Side-chain replacements in a nanobody against L-malyl-CoA/beta-methylmalyl-CoA lyase

The target is an L-malyl-CoA/beta-methylmalyl-CoA lyase from unclassified Alphaproteobacteria, possibly a single domain of the enzyme. Its site combines largely hydrophobic strands with polar loops and a charged stretch of helix. The binder is a 119-residue nanobody.

Target sequence: MSFFNVKQTKTRLNRSELAVPGSSPDFFEKAAKSNTDVIFLDLEDSVAPDDKEKARTNIIKALNEINFGNKVISVRINGLDTHYMYRDVVDILEQGGERLDLIMIPKVGTDKDVYAVDMLVTQIEDKIKKKKK

Starting nanobody: QVQLVESGGGLVQAGGSLRLSCGASGTFRHFALMGWYRQASGKQRELVASININGRKFYADSVKGRFTISRDNAKNTVYLQMNSLKPEDTAVYYCKALEIDGGDADTYWGQGTQVTVSS

Structure prediction before any mutation:
């Protein structure tokens, strides 16, 4: 879009989002009680490498245990250039995917990055549908 | 360039039904969340119901069991079926849509449609 995130409408746009590092689970309940429309749970830039696996566990727990109401819940996974990415997708979707609304890929460099994640998500969702019985 | 247009409001007797519609005009968008809010005279605007792109629904306690939200993703339209209406449901009903683009979340509101429930 030629105007870089510019929205043209008669109604004044209201940015309503809150980003929380996955390594800071004490803030998850506070985010859930806020008046924001979207919560971004981060595994990527705001989370130190040594904390990335714990952050994944924290987010999965939150997706299953915290009442986020009508908020849109997004998780930003680690990039395809890391060994964390496949576990971020598999574990979060299998263990928390019922509540999760969106997966965000950090700094998308090519359409191949989106394709790879979409293929993995599709396979996981197909498996979950087959296990329903 | 997104404009939300509500329709279906009006005057109805208590116990009656109305169906609200809200369509997005302009360039087609994939909204992460669409919903209905209402504002009675002298009151703050309150959430009535919402539905996200995955079909997850939310209802205020005051309308559970009486109102049903649904969504037609192909038409980018949200509906609110309001049954067993009460005078307390009288308000201006506003459509809301939420778009997520590149990590930004933008909110759009409709102009509102009046619902009046007579006793």
């Amino acid at each position: 879009m030629s105007f870089f995130n510019v929205k043209q409408t008669k109604t004044r746009l209201n940015r309503s989002e809150l980003a929380v590092p996955g390594s800071s689970p004490d803030f998850f309940e506070k985010a859930a009680k806020s008046n924001t429309d979207v919560i971004f749970l981060d595994l990527e830039d705001s989370v130190a490498p040594d904390d990335k696996e714990k952050a994944r566990t924290n987010i999965i727990k939150a997706l299953n245990e915290i009442n986020f109401g009508n908020k849109v819940i997004s998780v930003r996974i680690n990039g395809l250039d890391t060994h964390y990415m496949y576990r971020d997708v598999v574990d979060i979707l299998e263990q928390g995917g019922e509540r999760l609304d969106l997966i965000m890929i950090p700094k998308v460099g090519t359409d191949k990055d989106v394709y790879a994640v979409d293929m993995l998500v599709t396979q996981i969702e197909d498996k979950i549908k087959k296990k329903k019985k | 360039q997104v404009q939300l247009v509500e329709s279906g409001g009006g005057l109805v007797q208590a116990g009656g039904s109305l169906r609200l519609s809200c369509g997005a005009s302009g360039t087609f968008r994939h909204f992460a969340l669409m919903g209905w809010y209402r504002q009675a005279s002298g009151k703050q605007r309150e959430l009535v119901a919402s539905i996200n792109i995955n079909g997850r629904k939310f209802y205020a306690d005051s309308v559970k069991g009486r109102f049903t939200i649904s969504r037609d993703n192909a038409k980018n339209t949200v509906y609110l079926q309001m049954n067993s209406l009460k005078p307390e449901d009288t308000a201006v009903y506003y459509c809301k849509a939420l778009e997520i683009d590149g990590g930004d979340a933008d909110t759009y509101w409709g102009q509102g449609t009046q619902v009046t429930v007579s006793s």

Residues are numbered sequentially along each chain, not by an antibody scheme. All structures and outcomes here are computed, and none is measured.

At the start, the binder's CDR1 rests on target Val72, CDR2 meets target Asn70, Arg99 and Asp101, and CDR3 covers target Asp37 and Val38 and reaches Arg15 and Glu17. Every replacement is in the binder. Each variant is compared with the reference, the best design so far.

The first variant changes Phe58 to Thr, Glu99 to Gln and Gly103 to Ile, and predicted binding moves in neither direction. In CDR2, Thr58 keeps the contact with target Asn70 but gives up Gly69, so an aromatic ring seems dispensable here. In CDR3, Ile103 packs against target Met104, which glycine only grazes, while position 99 has no lasting contact in either form. The starting design remains the reference.

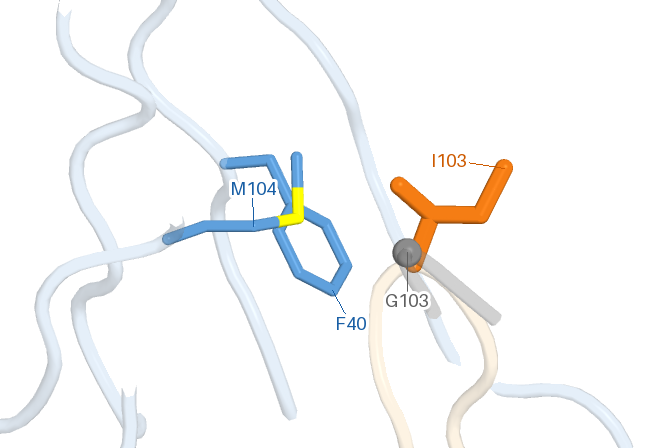
Gly103 to Ile near target Phe40 and Met104, with the old side chain in gray, the new one in orange and target residues in blue. These views use one predicted model apiece and draw its polar contacts as dashes; the text goes by what most predictions agree on, which may be fewer bonds.

If the binder takes on Ser50 to Gly and Thr107 to Ala, its engagement with the target will likely be impaired. Position 50 only brushes target Asn70 either way, but alanine lacks the hydroxyl with which Thr107 hydrogen-bonds to target Asp37. That loss may contribute, although contacts also rearrange elsewhere. Neither replacement is kept.

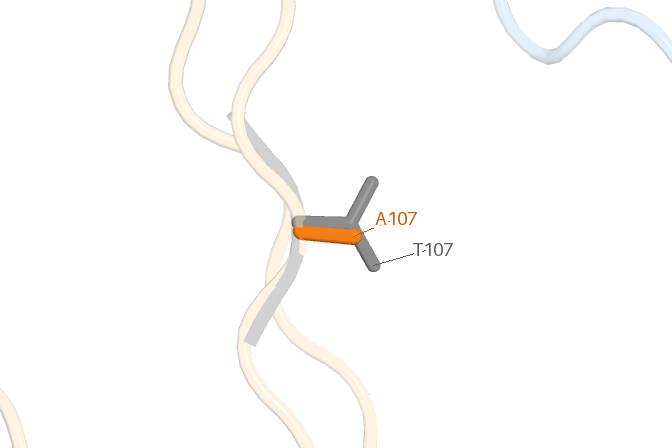
Thr107 to Ala, with the old binder laid onto the new pose and no target residue close enough to draw.

For the variant with Asn54 to Arg and Asp106 to Trp, predicted binding strength persists at about the same level. The pose shifts, and Arg54 trades a hydrogen bond to the backbone of target Asp101 for bonds to the Gly97 and Leu100 backbone and a salt bridge with Glu125. Trp106 lies against target Leu13, Asn14 and Arg15, where aspartate had no steady partner. The contacts do not explain why these additions bring no gain, and the reference stands.

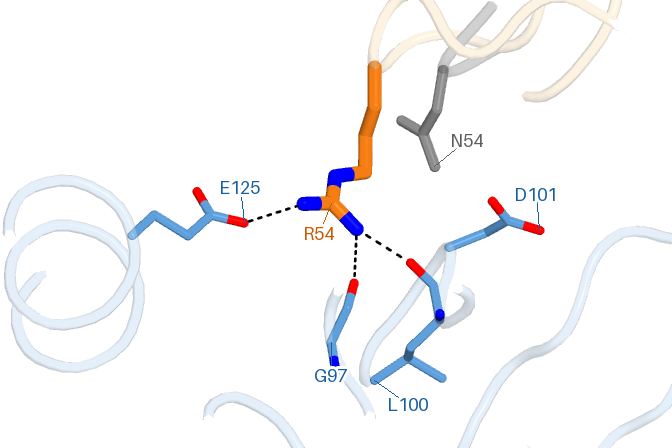
Asn54 to Arg with target Gly97, Leu100, Asp101 and Glu125.

After Arg29 goes to Val and Asp104 to Lys, the modelled interaction is essentially undisturbed. Position 29 in CDR1 makes no steady contact before or after. Lys104 loses the salt bridge with target Arg15 but also ends a close approach between like charges, Asp104 and target Glu17, so the effects may cancel. The variant is set aside.

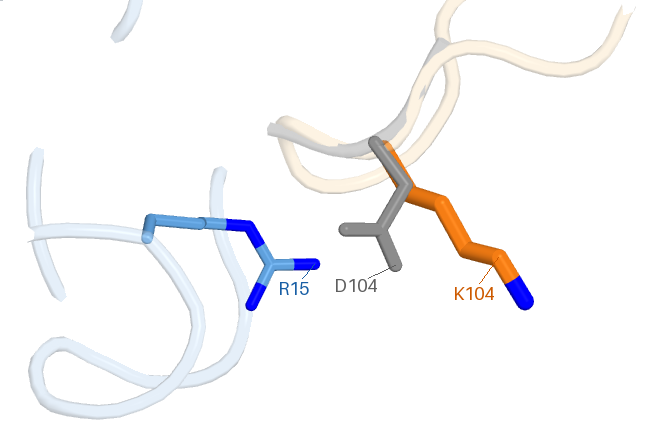
Asp104 to Lys near target Arg15, with the old binder laid onto the new pose.

Within the binder, changing Asn52 to Asp and Asp101 to Tyr greatly decreases predicted affinity. No reliable pose emerges. Asn52 had hydrogen-bonded to the target's Asp101, so an aspartate here would plausibly be repelled. The binder's own Asp101 had only grazed target Lys7, but its replacement cannot be cleared of blame. Both are dropped.

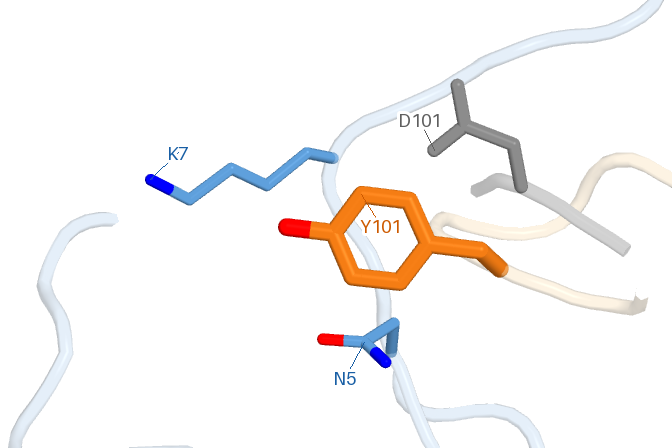
Binder Asp101 to Tyr with target Asn5 and Lys7.

With Leu33 to Phe and Phe58 to Trp, the binder's predicted hold loosens sharply. Again the complex cannot be modelled with confidence. Leu33 had packed on target Val72, and Phe58 on Gly69 and Asn70. Bulkier, rigid rings may fit poorly around this loop, though the two effects cannot be separated. The reference is unchanged.

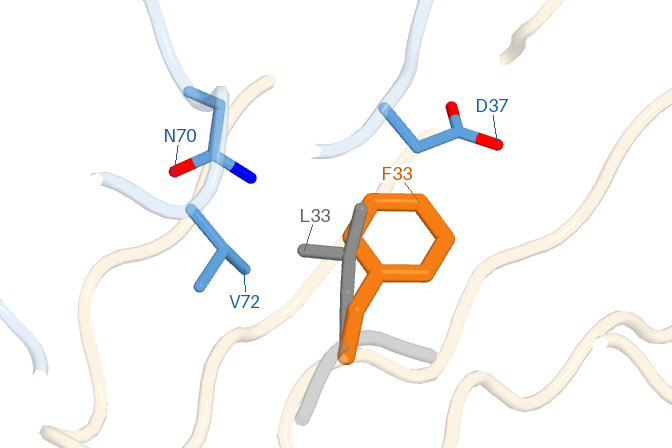
Leu33 to Phe with target Asp37, Asn70 and Val72.

Next come Leu33 to Arg, Asp104 to Arg and Ala105 to Tyr, and predicted binding moves upward. In a shifted pose, Arg33 still packs on target Val72, while its charged tip forms a salt bridge with Asp37 and a hydrogen bond to the Asn70 backbone. Arginine's long stem and polar end appear well matched to this mixed surface. Tyr105 gives up alanine's backbone bond to target Glu17, but spreads across Asp37, Val38 and Phe40 and hydrogen-bonds to Thr36 and the Asp37 backbone. Arg104 leaves target Arg15 and Glu17 and just skims Phe40. All three pass together into the new reference.

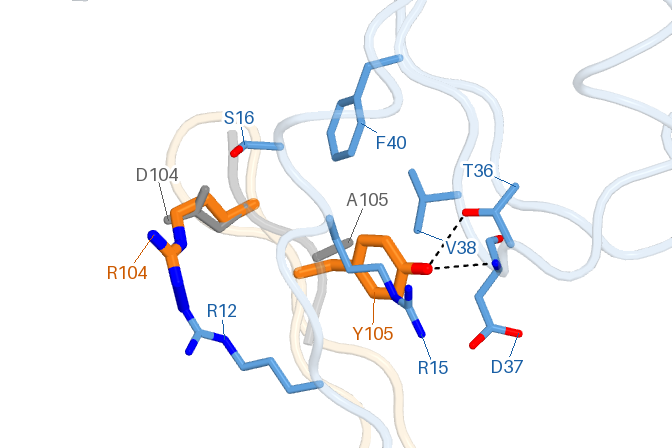
Ala105 to Tyr and Asp104 to Arg with target Arg12, Arg15, Ser16, Thr36, Asp37, Val38 and Phe40.

If Phe31 becomes Ile and Gly103 becomes Leu, engagement will likely be preserved at a similar level. Position 31 has no steady contact in either form. Leu103 packs on target Phe40 and Met104, but the pose shifts and binder Ile100 loses Phe40, so one hydrophobic contact may simply substitute for another. Neither replacement is carried forward.

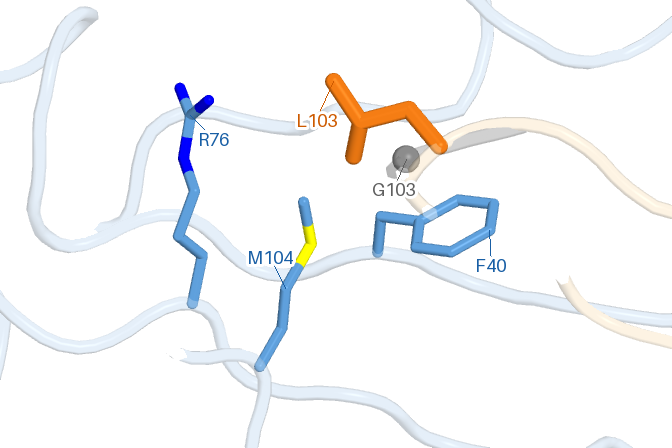
Gly103 to Leu with target Phe40, Arg76 and Met104.

For the variant with Asn52 to Lys and Gly103 to Phe, predicted binding strength grows. As the pose adjusts, Lys52 turns a hydrogen bond with target Asp101 into a salt bridge, packs on Val72 and bonds to the Lys71 backbone, despite lying near the positive Arg99. This fits the idea that the acidic partner prefers a positive charge to the aspartate tried earlier. Phe103 covers target Phe40, Met104 and Arg76, reaching further than isoleucine or leucine did. Either replacement could drive the gain, and both enter the reference.

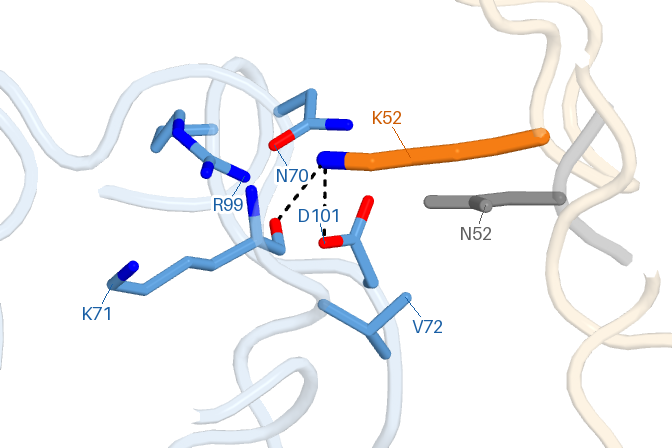
Asn52 to Lys with target Asn70, Lys71, Val72, Arg99 and Asp101.

Due to Phe58 to Asn and Tyr105 to Glu, the modelled interaction is reinforced. Asn58 keeps target Asn70 and releases Gly69, while binder Ser50 gains a hydrogen bond to Asn70. Glu105 gives up tyrosine's contacts with target Phe40 and Asn14, but packs along Thr36, Asp37 and Val38 and hydrogen-bonds to the backbone of the last two. A carboxylate is a good acceptor for backbone NH groups, which may outweigh the nearby negative charge of Asp37. This variant becomes the reference.

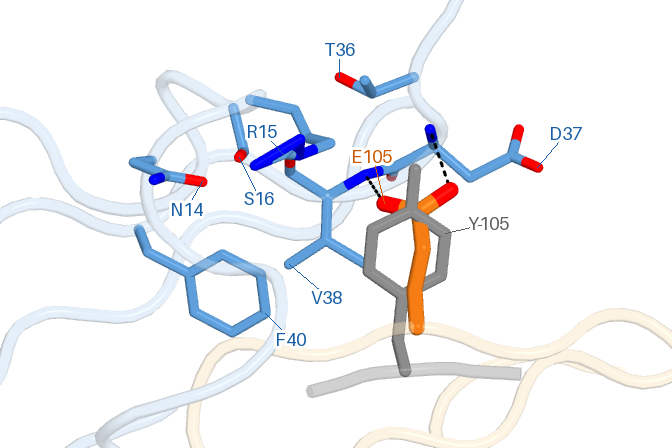
Tyr105 to Glu with target Asn14, Arg15, Ser16, Thr36, Asp37, Val38 and Phe40.

Changing Phe103 to Tyr and Glu105 to Arg decreases predicted affinity by a large margin. Tyr103 loses target Ala19, but adds a hydrogen bond to Arg76 and contacts with Thr9 and Leu13. Arg105 retains only the packing on target Val38. Its side chain donates hydrogen bonds rather than accepting them, so the loss of glutamate's backbone bonds is a likely cause, though not an isolated one. The reference stays.

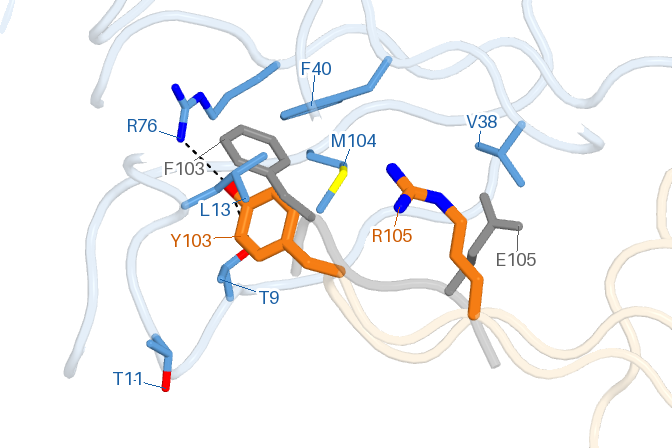
Phe103 to Tyr and Glu105 to Arg with target Thr9, Thr11, Leu13, Val38, Phe40, Arg76 and Met104.

With Ala32 to Pro, Leu98 to Trp and Asp101 to Pro, the predicted hold loosens severely. The model finds no trustworthy pose. Ala32 had touched target Val72, and Leu98 had nestled among Asp37, Val38 and Val72, where tryptophan may be too large. Binder Asp101 had no steady contact, but either proline could distort its loop. None is kept.

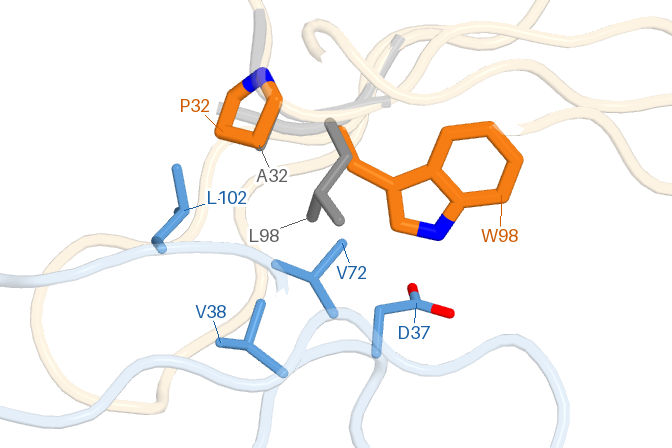
Ala32 to Pro and Leu98 to Trp with target Asp37, Val38, Val72 and Leu102, the variant laid onto the earlier design's pose.

Arg33 to Tyr and Glu105 to Thr send predicted binding steeply downward. The pose shifts, and Tyr33 still reaches target Val72 and Asn70 but has no salt bridge with Asp37. Thr105 touches only target Val38, perhaps being too short to reach the backbone groups that glutamate used. Both positions thus let go of Asp37, and the reference is retained.

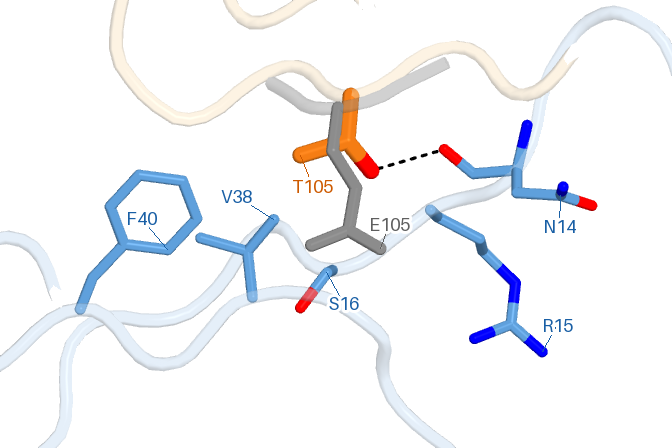
Glu105 to Thr with target Asn14, Arg15, Ser16, Val38 and Phe40, the old binder laid onto the new pose.

If the binder takes on Asn58 to Gly, Asp101 to Pro and Gly102 to Tyr, engagement will likely be badly impaired. Gly58 loses target Asn70, Pro101 merely brushes Lys7, and Tyr102 packs on Thr9, whereas glycine had skimmed Phe40 and Met104. These modest changes hardly explain so large a drop, and strain in the CDR3 backbone is one possibility. The variant is discarded.

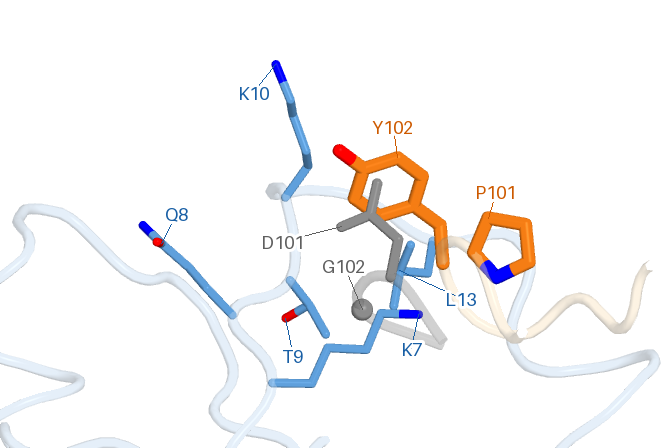
Gly102 to Tyr and Asp101 to Pro with target Lys7, Gln8, Thr9, Lys10 and Leu13.

For the variant with Arg33 to Asn, Leu98 to Ile and Gly102 to Pro, predicted binding strength shrinks drastically. No dependable pose is obtained, so any reason is conjecture. Asparagine cannot reproduce arginine's salt bridge with target Asp37, isoleucine branches differently against Val38 and Val72, and proline restricts a flexible backbone. The reference holds.

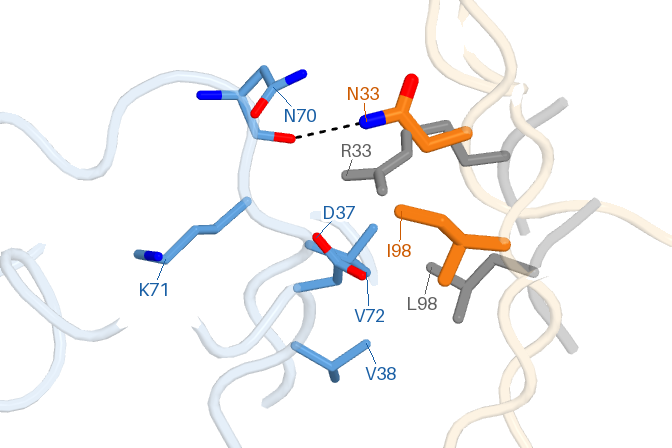
Arg33 to Asn and Leu98 to Ile with target Asp37, Val38, Asn70, Lys71 and Val72.

Due to Arg33 to His and Arg104 to Ser, the modelled interaction is undermined. In a shifted pose, His33 packs on target Asn70 and Val72 but loses the Asp37 salt bridge and the Asn70 backbone bond, although binder Thr107 picks up a hydrogen bond to Asp37. Position 104 is marginal to the interface either way, which points to position 33 as the likelier cause. Neither replacement is kept.

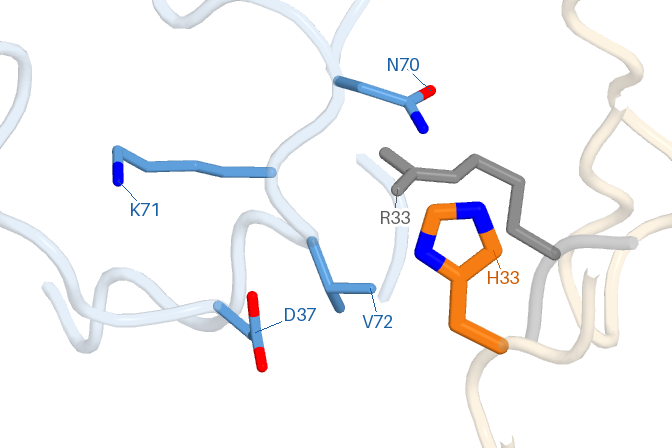
Arg33 to His with target Asp37, Asn70, Lys71 and Val72.

The best design overall is therefore the reference carrying Arg33, Lys52, Asn58, Phe103, Arg104 and Glu105. It is predicted to bind far better than the start, with moderate confidence in its modelled interface.

Final nanobody: QVQLVESGGGLVQAGGSLRLSCGASGTFRHFARMGWYRQASGKQRELVASIKINGRKNYADSVKGRFTISRDNAKNTVYLQMNSLKPEDTAVYYCKALEIDGFREDTYWGQGTQVTVSS

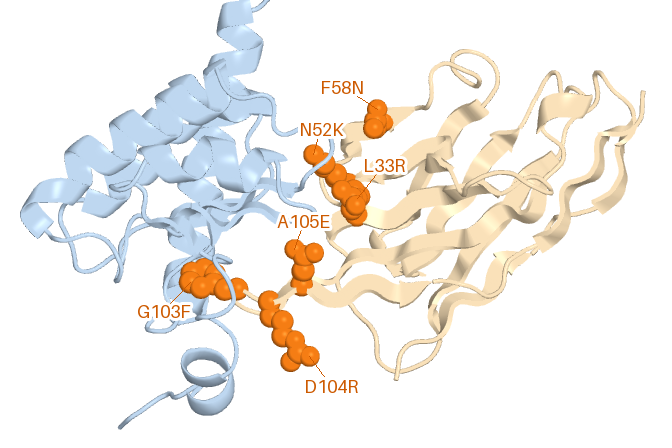
The whole final complex, with the target in pale blue, the binder in pale orange and side chains that differ from the start as orange spheres.

The predictions favor a binder that answers the target's two aspartates with long, positive side chains: Arg33 and Lys96 for Asp37, and Lys52 and Arg56 for Asp101. Between them, binder Ala32, Leu98 and Ile100 cover target Val72, Val38 and Phe40, and Phe103 extends this hydrophobic packing to Ala19 and Met104. Position 105 does best with a glutamate that bonds to the backbone of target Asp37 and Val38, while small polar residues at 50 and 58 suit target Asn70.

The predictions disfavor variants that give up Arg33 or Glu105, put an acid at 52, alter Leu98, or introduce proline at 32, 101 or 102. Because every replacement was tested alongside others, these preferences are inferences about combinations, and whether any of these designs really binds remains unknown.